How does a nanobody grip a site built mostly of loops, where aromatic rings lie among charged and polar groups? It must cover the greasy surfaces without stranding a charge or an unpaired hydrogen-bonding group. The site here belongs to a bacterial cupin type-1 domain-containing protein.

Target: MTGELIIETFEAVAWKDFPHAPGVQYVDVEGSIFSPGPFLARVRFGAGMETRPHAHKAPFVDRNTVISGTLHVGIGDTFDRSKGVAVHAGGVVAIPPGMPHFAWSDEETVVHVHGEGPWISNA

Starting nanobody: QVQLVESGGGLVQPGGSLRLSCAASGFTSSPIIMGWYRQAPGKQRELVARFIYDGNTDYADSVKGRFTISGDNAKNTVYLQMNSLKPEDTAVYYCNAEVLRRGYLFESDDYWGQGTQVTVSS

Predicted starting complex, target first:
Amino acid sequence: MTGELIIETFEAVAWKDFPHAPGVQYVDVEGSIFSPGPFLARVRFGAGMETRPHAHKAPFVDRNTVISGTLHVGIGDTFDRSKGVAVHAGGVVAIPPGMPHFAWSDEETVVHVHGEGPWISNA
Amino acid sequence: QVQLVESGGGLVQPGGSLRLSCAASGFTSSPIIMGWYRQAPGKQRELVARFIYDGNTDYADSVKGRFTISGDNAKNTVYLQMNSLKPEDTAVYYCNAEVLRRGYLFESDDYWGQGTQVTVSS
Repeated sequence: MTGELIIETFEAVAWKDFPHAPGVQYVDVEGSIFSPGPFLARVRFGAGMETRPHAHKAPFVDRNTVISGTLHVGIGDTFDRSKGVAVHAGGVVAIPPGMPHFAWSDEETVVHVHGEGPWISNA
Repeated sequence: QVQLVESGGGLVQPGGSLRLSCAASGFTSSPIIMGWYRQAPGKQRELVARFIYDGNTDYADSVKGRFTISGDNAKNTVYLQMNSLKPEDTAVYYCNAEVLRRGYLFESDDYWGQGTQVTVSS
């Protein structure tokens, strides 16, 4: 398949719950966050969401574009809010594979995550 | 104790069918992905099919149209229906389960069954 036209306006979103991470939801726009191959997903982080420090395996680059709210991102293997950088709506972050990082949101935050999957089983 | 138990392997003629089953037990959280990999003598283990908890599936190109993976959430079981079998499908088939660690967004553990032999012989 050389490409399929995708038009997604998000006017009626069938959110899926992320397993074992309450307050995290997603919808796949292209591909699947769990599958190899190109993917694009919209992810909604609830207020108070935190990740533990983690790193993704090569060759995945963890690319996020913030759509609404603010995603706080820190680099390191220990969760430390003082090391976070606020990424506001319109902002982007791209985290190389193997780089430990953590994130949190103080308010509902929506991002687009994209790259060469899988996103989830890459940790 | 976490266990993955495969069944349904055996000897079959080319063009025949087999149905593999893999039952998962002892997990505190249901697997997010269950699937089948295979390894022929002298080859690396390769993906055959994956069943994702949200209903999505992945297949290796070599089995598309011939193999179908399906899941039974009530039994924590996945099935691989293998039709139009070819000698090239001869391998040990391994069940795999991937389970997210509770409280983690991205960390998971892989579990493997002991394998079941599928032999397609003319």

Numbering is sequential along each chain, not an antibody scheme. Every structure and every change in binding is a computational prediction, unconfirmed by measurement.

At the start, binder Ile32, Ile33, Ile52 and Tyr53 gather around target Phe34, while binder Asp54 pairs with target Lys16. In CDR3, Leu100 and Leu105 meet target Phe18, Tyr104 meets target Arg52, and Phe106 lies against target Trp119 and its neighbours. Each round makes swaps in the template, meaning the best design so far, and is judged against it.

Round 1 swaps Arg50 to Lys, Leu100 to Ile and Leu105 to Phe. Assuming the binder acquires all three, the complex is predicted to be far less stable. Arg50 hydrogen-bonds to the backbone of target Phe34, and both leucines rest on target Phe18. These conservative swaps still alter reach and shape, but the variant has no reliable pose to show which matters.

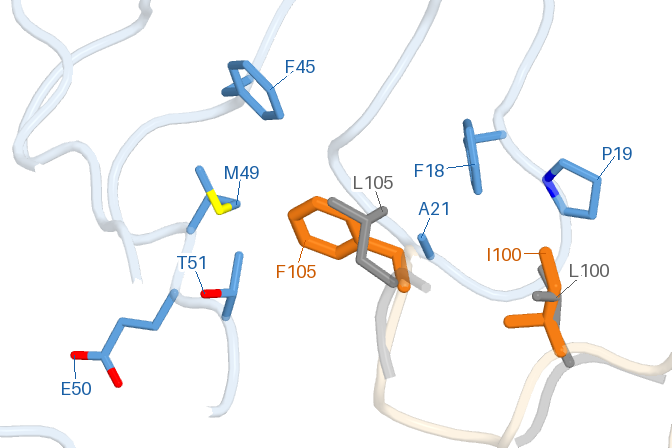
Leu105 to Phe and Leu100 to Ile near target Phe18 and Met49, with old side chains gray, new ones orange and target residues blue. Here and below, any dashes link polar atoms that lie close in one sampled model; only those that persist from model to model count as bonds in the text.

When Ile32 to Val, Tyr53 to Arg and Arg102 to Asp are modelled in round 2, the complex is destabilized. In the template, Tyr53 covers target Pro19 and Phe34 and hydrogen-bonds to target Tyr26 and the Asp17 backbone. Losing that ring is a plausible cause, though the swaps come together and the new geometry is uncertain.

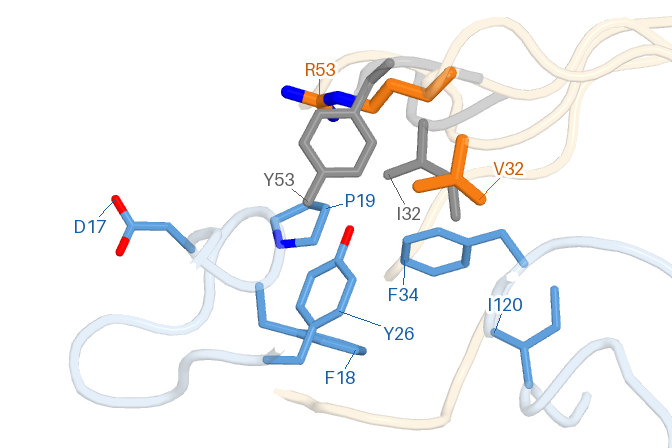
Tyr53 to Arg and Ile32 to Val beside target Pro19, Tyr26 and Phe34.

Here's the takeaway for round 3, Glu98 to Ser, Leu105 to Asn and Glu107 to Ile: predicted binding deteriorates sharply. Glu98 leans on target Ser121 and Leu105 on target Phe18, whereas Glu107 only grazes the site. An amide may be a poor substitute for leucine against a ring, but the variant cannot be placed well enough to tell.

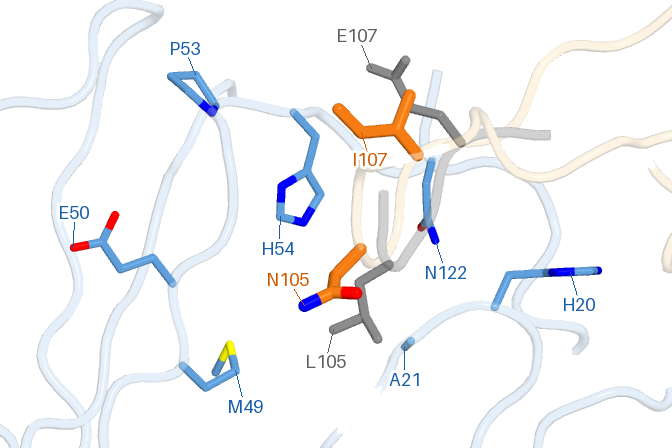
Leu105 to Asn and Glu107 to Ile near target Met49, Pro53 and Asn122.

Assuming the binder acquires Asn56 to Trp alone, as in round 4, the complex is expected to be far less stable. Asn56 sits at the edge of contact with target Lys16, Asp28 and Ser32. No dependable pose emerges, but an indole is probably too bulky for this polar corner.

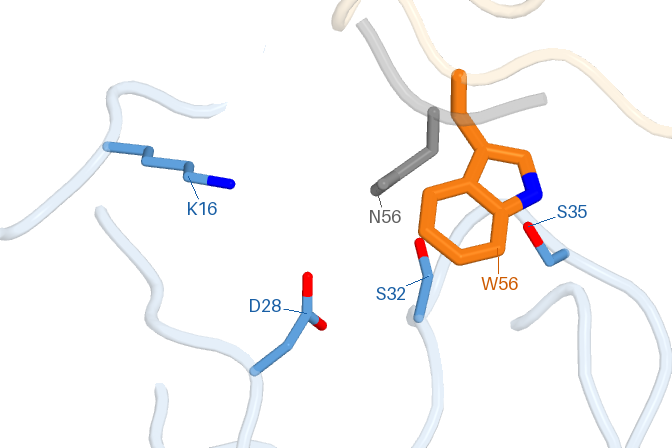
Asn56 to Trp beside target Lys16, Asp28 and Ser32.

When round 5 models Tyr53 to Met, Asp54 to Trp and Tyr104 to Trp, the complex is strongly destabilized. The old side chains supply hydrogen bonds to target Asp17, Tyr26 and Arg52, plus the salt bridge to target Lys16. The replacements presumably cannot rebuild that network, although their placement is unresolved.

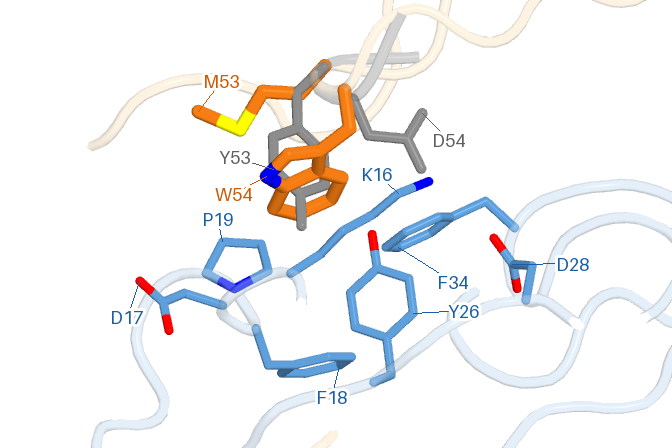
Asp54 to Trp and Tyr53 to Met, laid onto the template's pose, near target Lys16, Tyr26 and Phe34.

The takeaway for round 6, Arg102 to Glu, is that predicted binding improves. Either side chain merely brushes target His20, so the contacts do not explain the gain. Reversing the charge might help at longer range. Glu102 enters the template.

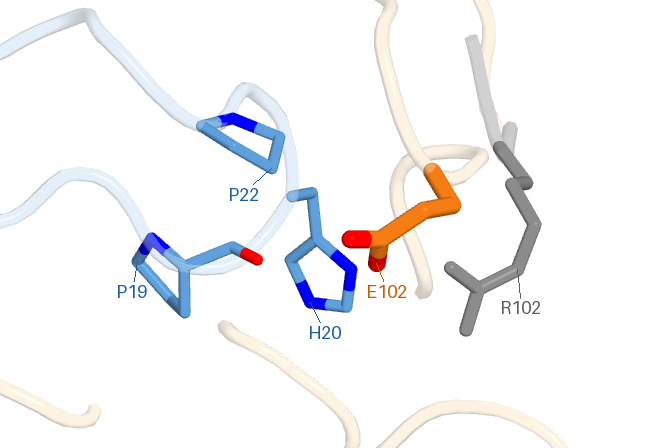
Arg102 to Glu near target Pro19, His20 and Pro22.

Round 7 swaps Asp58 to Glu and Phe106 to Pro. With both, the complex is predicted to be far less stable. Asp58 hydrogen-bonds to target Ser35, and Phe106 nestles among target His54, His56, Trp119 and Ile120. Proline lacks the aromatic surface and constrains the backbone, making it the likelier culprit, though there is no trustworthy pose to check.

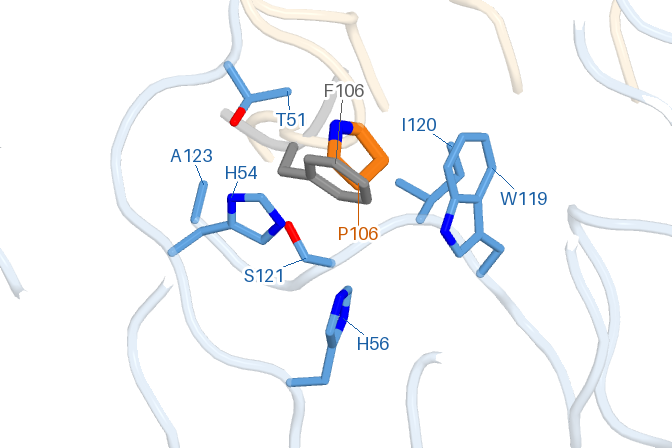
Phe106 to Pro among target His54, His56, Trp119 and Ile120.

When Asn56 to His and Glu102 to Gln are modelled in round 8, the complex is stabilized. Glancing contacts become real packing: binder His56 settles against target Asp28 and Ser32, and Gln102 against target His20. Binder Asp54 also gains packing against target Lys16. A modest, polar ring seems to fit where tryptophan does not, but either swap could account for the gain. Both are carried forward.

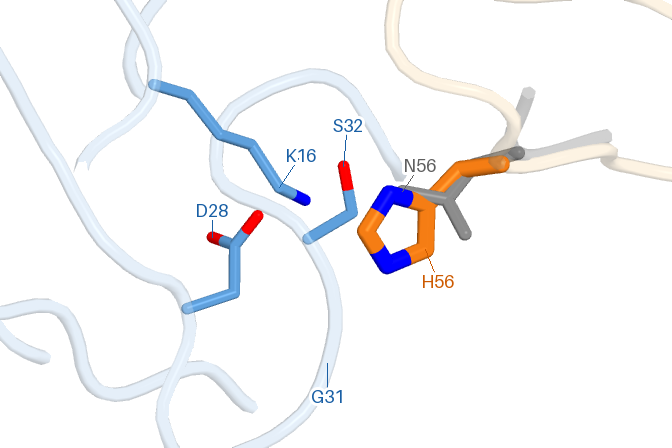
Asn56 to His beside target Lys16, Asp28 and Ser32.

Here's the takeaway for round 9, Gly103 to Ser and Phe106 to Tyr: computed binding deteriorates greatly. Gly103 shares a backbone hydrogen bond with target His20, and Phe106 occupies its aromatic pocket. Serine may restrict the loop, or the pocket may lack room for a hydroxyl. Without a settled pose, both readings stay open.

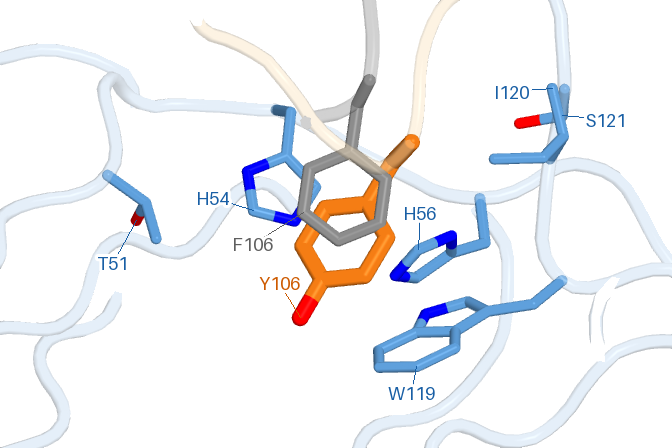
Phe106 to Tyr among target Thr51, His54, His56 and Trp119.

Assuming the binder acquires Tyr53 to Phe, Asp54 to Leu and Gln102 to Arg in round 10, the modelled complex is far less stable. The first two swaps remove the groups that bond to target Lys16, Asp17 and Tyr26. The third restores, beside target His20, the arginine that round 6 disfavors. All could contribute, and the variant's position is unclear.

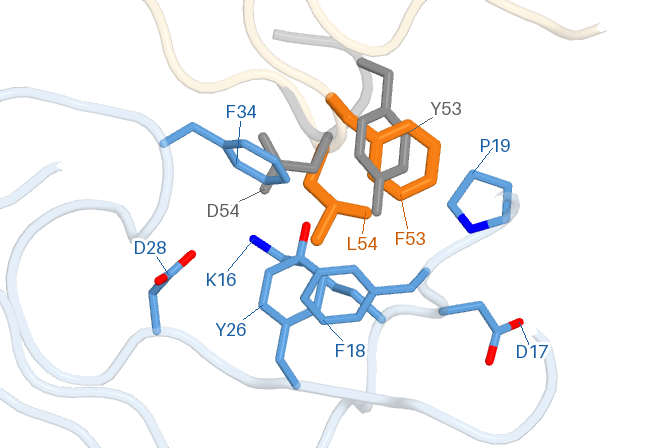
Tyr53 to Phe and Asp54 to Leu, laid onto the template's pose, near target Lys16, Asp17 and Tyr26.

When round 11 models Ile32 to Thr, Gln102 to Glu and Tyr104 to Leu, the complex is stabilized. Thr32 still meets target Phe34, and Glu102 target His20. The conspicuous change is at binder position 104. Tyrosine lies against target Arg52, but leucine reaches a largely hydrophobic patch of target Phe18, Ala21, Val24, Met49 and Thr51.

The loop's other contacts shift too. The backbones of Gly103 and Leu104 bond to that of target Arg52, and Leu105 moves from target Phe18 to Arg52, while binder Arg50 and Glu98 lose hydrogen bonds to target Ser121 and Asn122. Burying the leucine probably drives the gain, though no variant isolates it. All three swaps join the template.

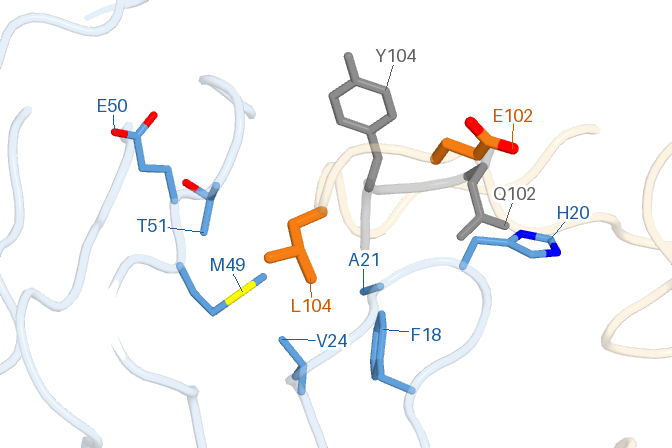
Tyr104 to Leu and Gln102 to Glu near target Phe18, His20, Val24 and Met49.

For Asp54 to Ile in round 12, the takeaway is that predicted binding deteriorates steeply. Aspartate sits near the like charge of target Asp28, but it also forms the salt bridge to target Lys16 and a hydrogen bond to target Tyr26. Isoleucine can make neither, and no convincing pose results. This single swap suggests that those bonds outweigh the repulsion.

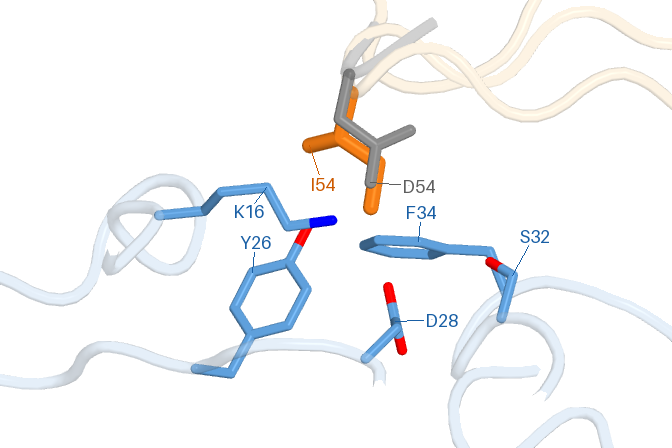
Asp54 to Ile, laid onto the template's pose, beside target Lys16, Tyr26 and Asp28.

Round 13 brings Ser29 to Asn, Leu104 to Pro and Glu107 to Ser. With these, the complex is expected to be less stable. Asn29 stays on target His20, but Ser107 gives up target Ala123. Pro104 leaves the hydrophobic patch, and both backbone bonds to target Arg52 disappear, consistent with proline's short reach and missing amide hydrogen.

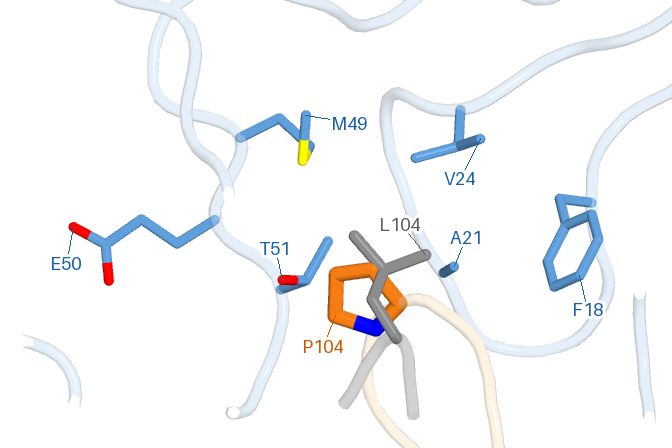
Leu104 to Pro near target Phe18, Ala21, Val24 and Met49.

When Leu104 to Val and Phe106 to Leu are modelled in round 14, the complex is heavily destabilized. Val104 rests only on target Arg52. Leu106 keeps target His54, Trp119 and Ile120 but loses Phe18, Thr51, His56 and a backbone bond to Ser121. Both replacements are hydrophobic, so size and shape appear to matter as well.

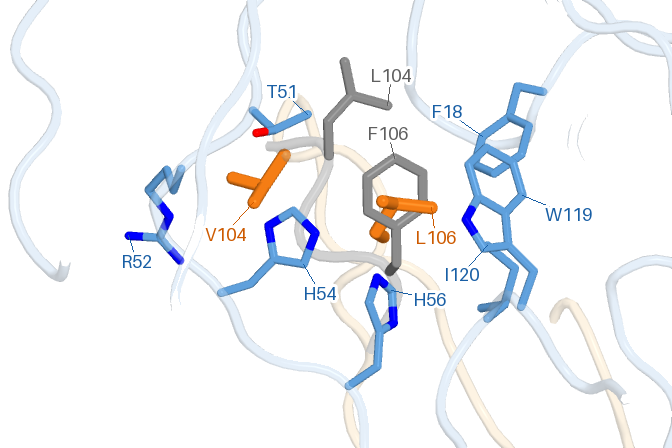
Phe106 to Leu and Leu104 to Val near target Phe18, Arg52, His54 and Trp119.

Here's the takeaway for round 15, binder His56 to Lys: predicted binding deteriorates. Lysine still lies against target Asp28 and Ser32, but brings its positive charge close to target Lys16, which probably repels it. Farther away, binder Leu104 loses target Phe18 and Ala21. A nearby acid does not guarantee a welcome for a base.

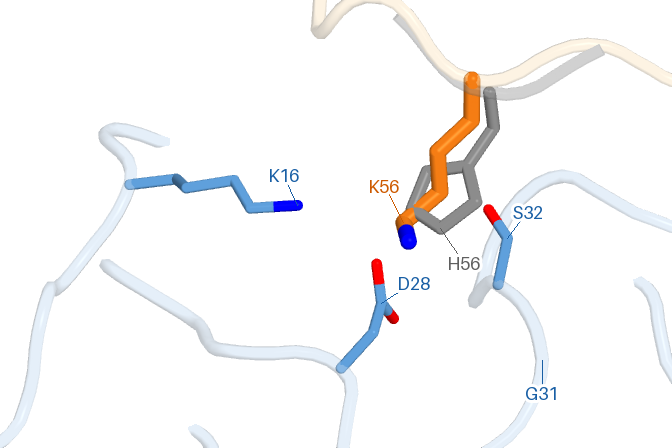
Binder His56 to Lys beside target Lys16, Asp28 and Ser32.

Assuming the binder acquires Ser29 to Phe, Thr32 to Ile and Leu104 to Tyr in round 16, the complex is predicted to be less stable. Phe29 keeps target His20, and Ile32 adds target Pro19. However, Tyr104 trades the hydrophobic patch for target Arg52, and binder Leu100 loses target Phe18 and Ile120. This supports the reading of round 11 without proving it.

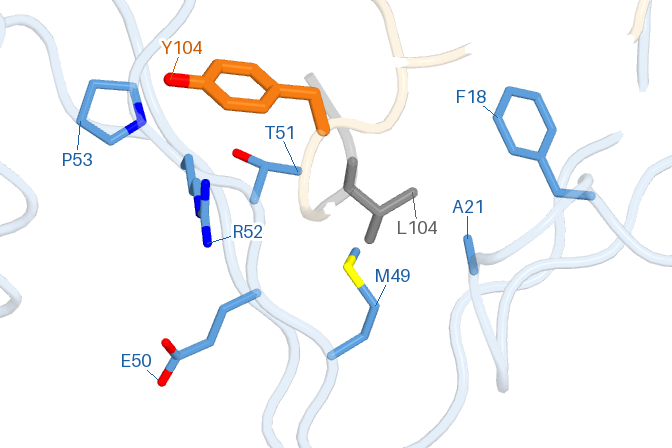
Leu104 to Tyr near target Phe18, Met49, Thr51 and Arg52.

The best design is the template from round 11, carrying Ile32 to Thr, Asn56 to His, Arg102 to Glu and Tyr104 to Leu. Its predicted binding is far better than the starting nanobody's, and its interface is modelled with moderate confidence.

Final nanobody: QVQLVESGGGLVQPGGSLRLSCAASGFTSSPTIMGWYRQAPGKQRELVARFIYDGHTDYADSVKGRFTISGDNAKNTVYLQMNSLKPEDTAVYYCNAEVLREGLLFESDDYWGQGTQVTVSS

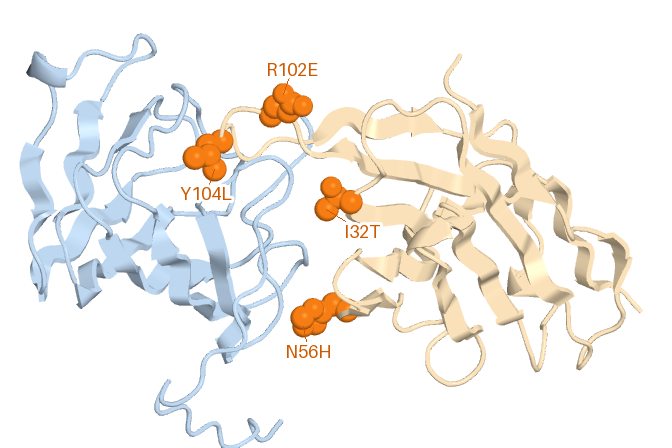
The whole final complex, with the target pale blue, the binder pale orange and the side chains that differ from the start as orange spheres.

What does this target want? The predictions favor two gripping regions. In one, binder Thr32, Ile33, Ile52 and Tyr53 surround target Phe34, edged by polar bonds from Arg50, Tyr53, Asp54 and Asp58, with a compact polar ring at position 56. In the other, CDR3 sets Leu104 into the patch around target Phe18 and Met49, puts Phe106 against target His54 and Trp119, and pairs its backbone with target Arg52 and Ser121.

Single swaps give the clearest predicted preferences: keep the carboxylate at binder position 54, avoid tryptophan or lysine at 56, and choose glutamate over arginine at 102. More tentatively, the combined swaps argue against replacing Tyr53, shortening or enlarging Leu104, or altering the plain aromatic ring of Phe106.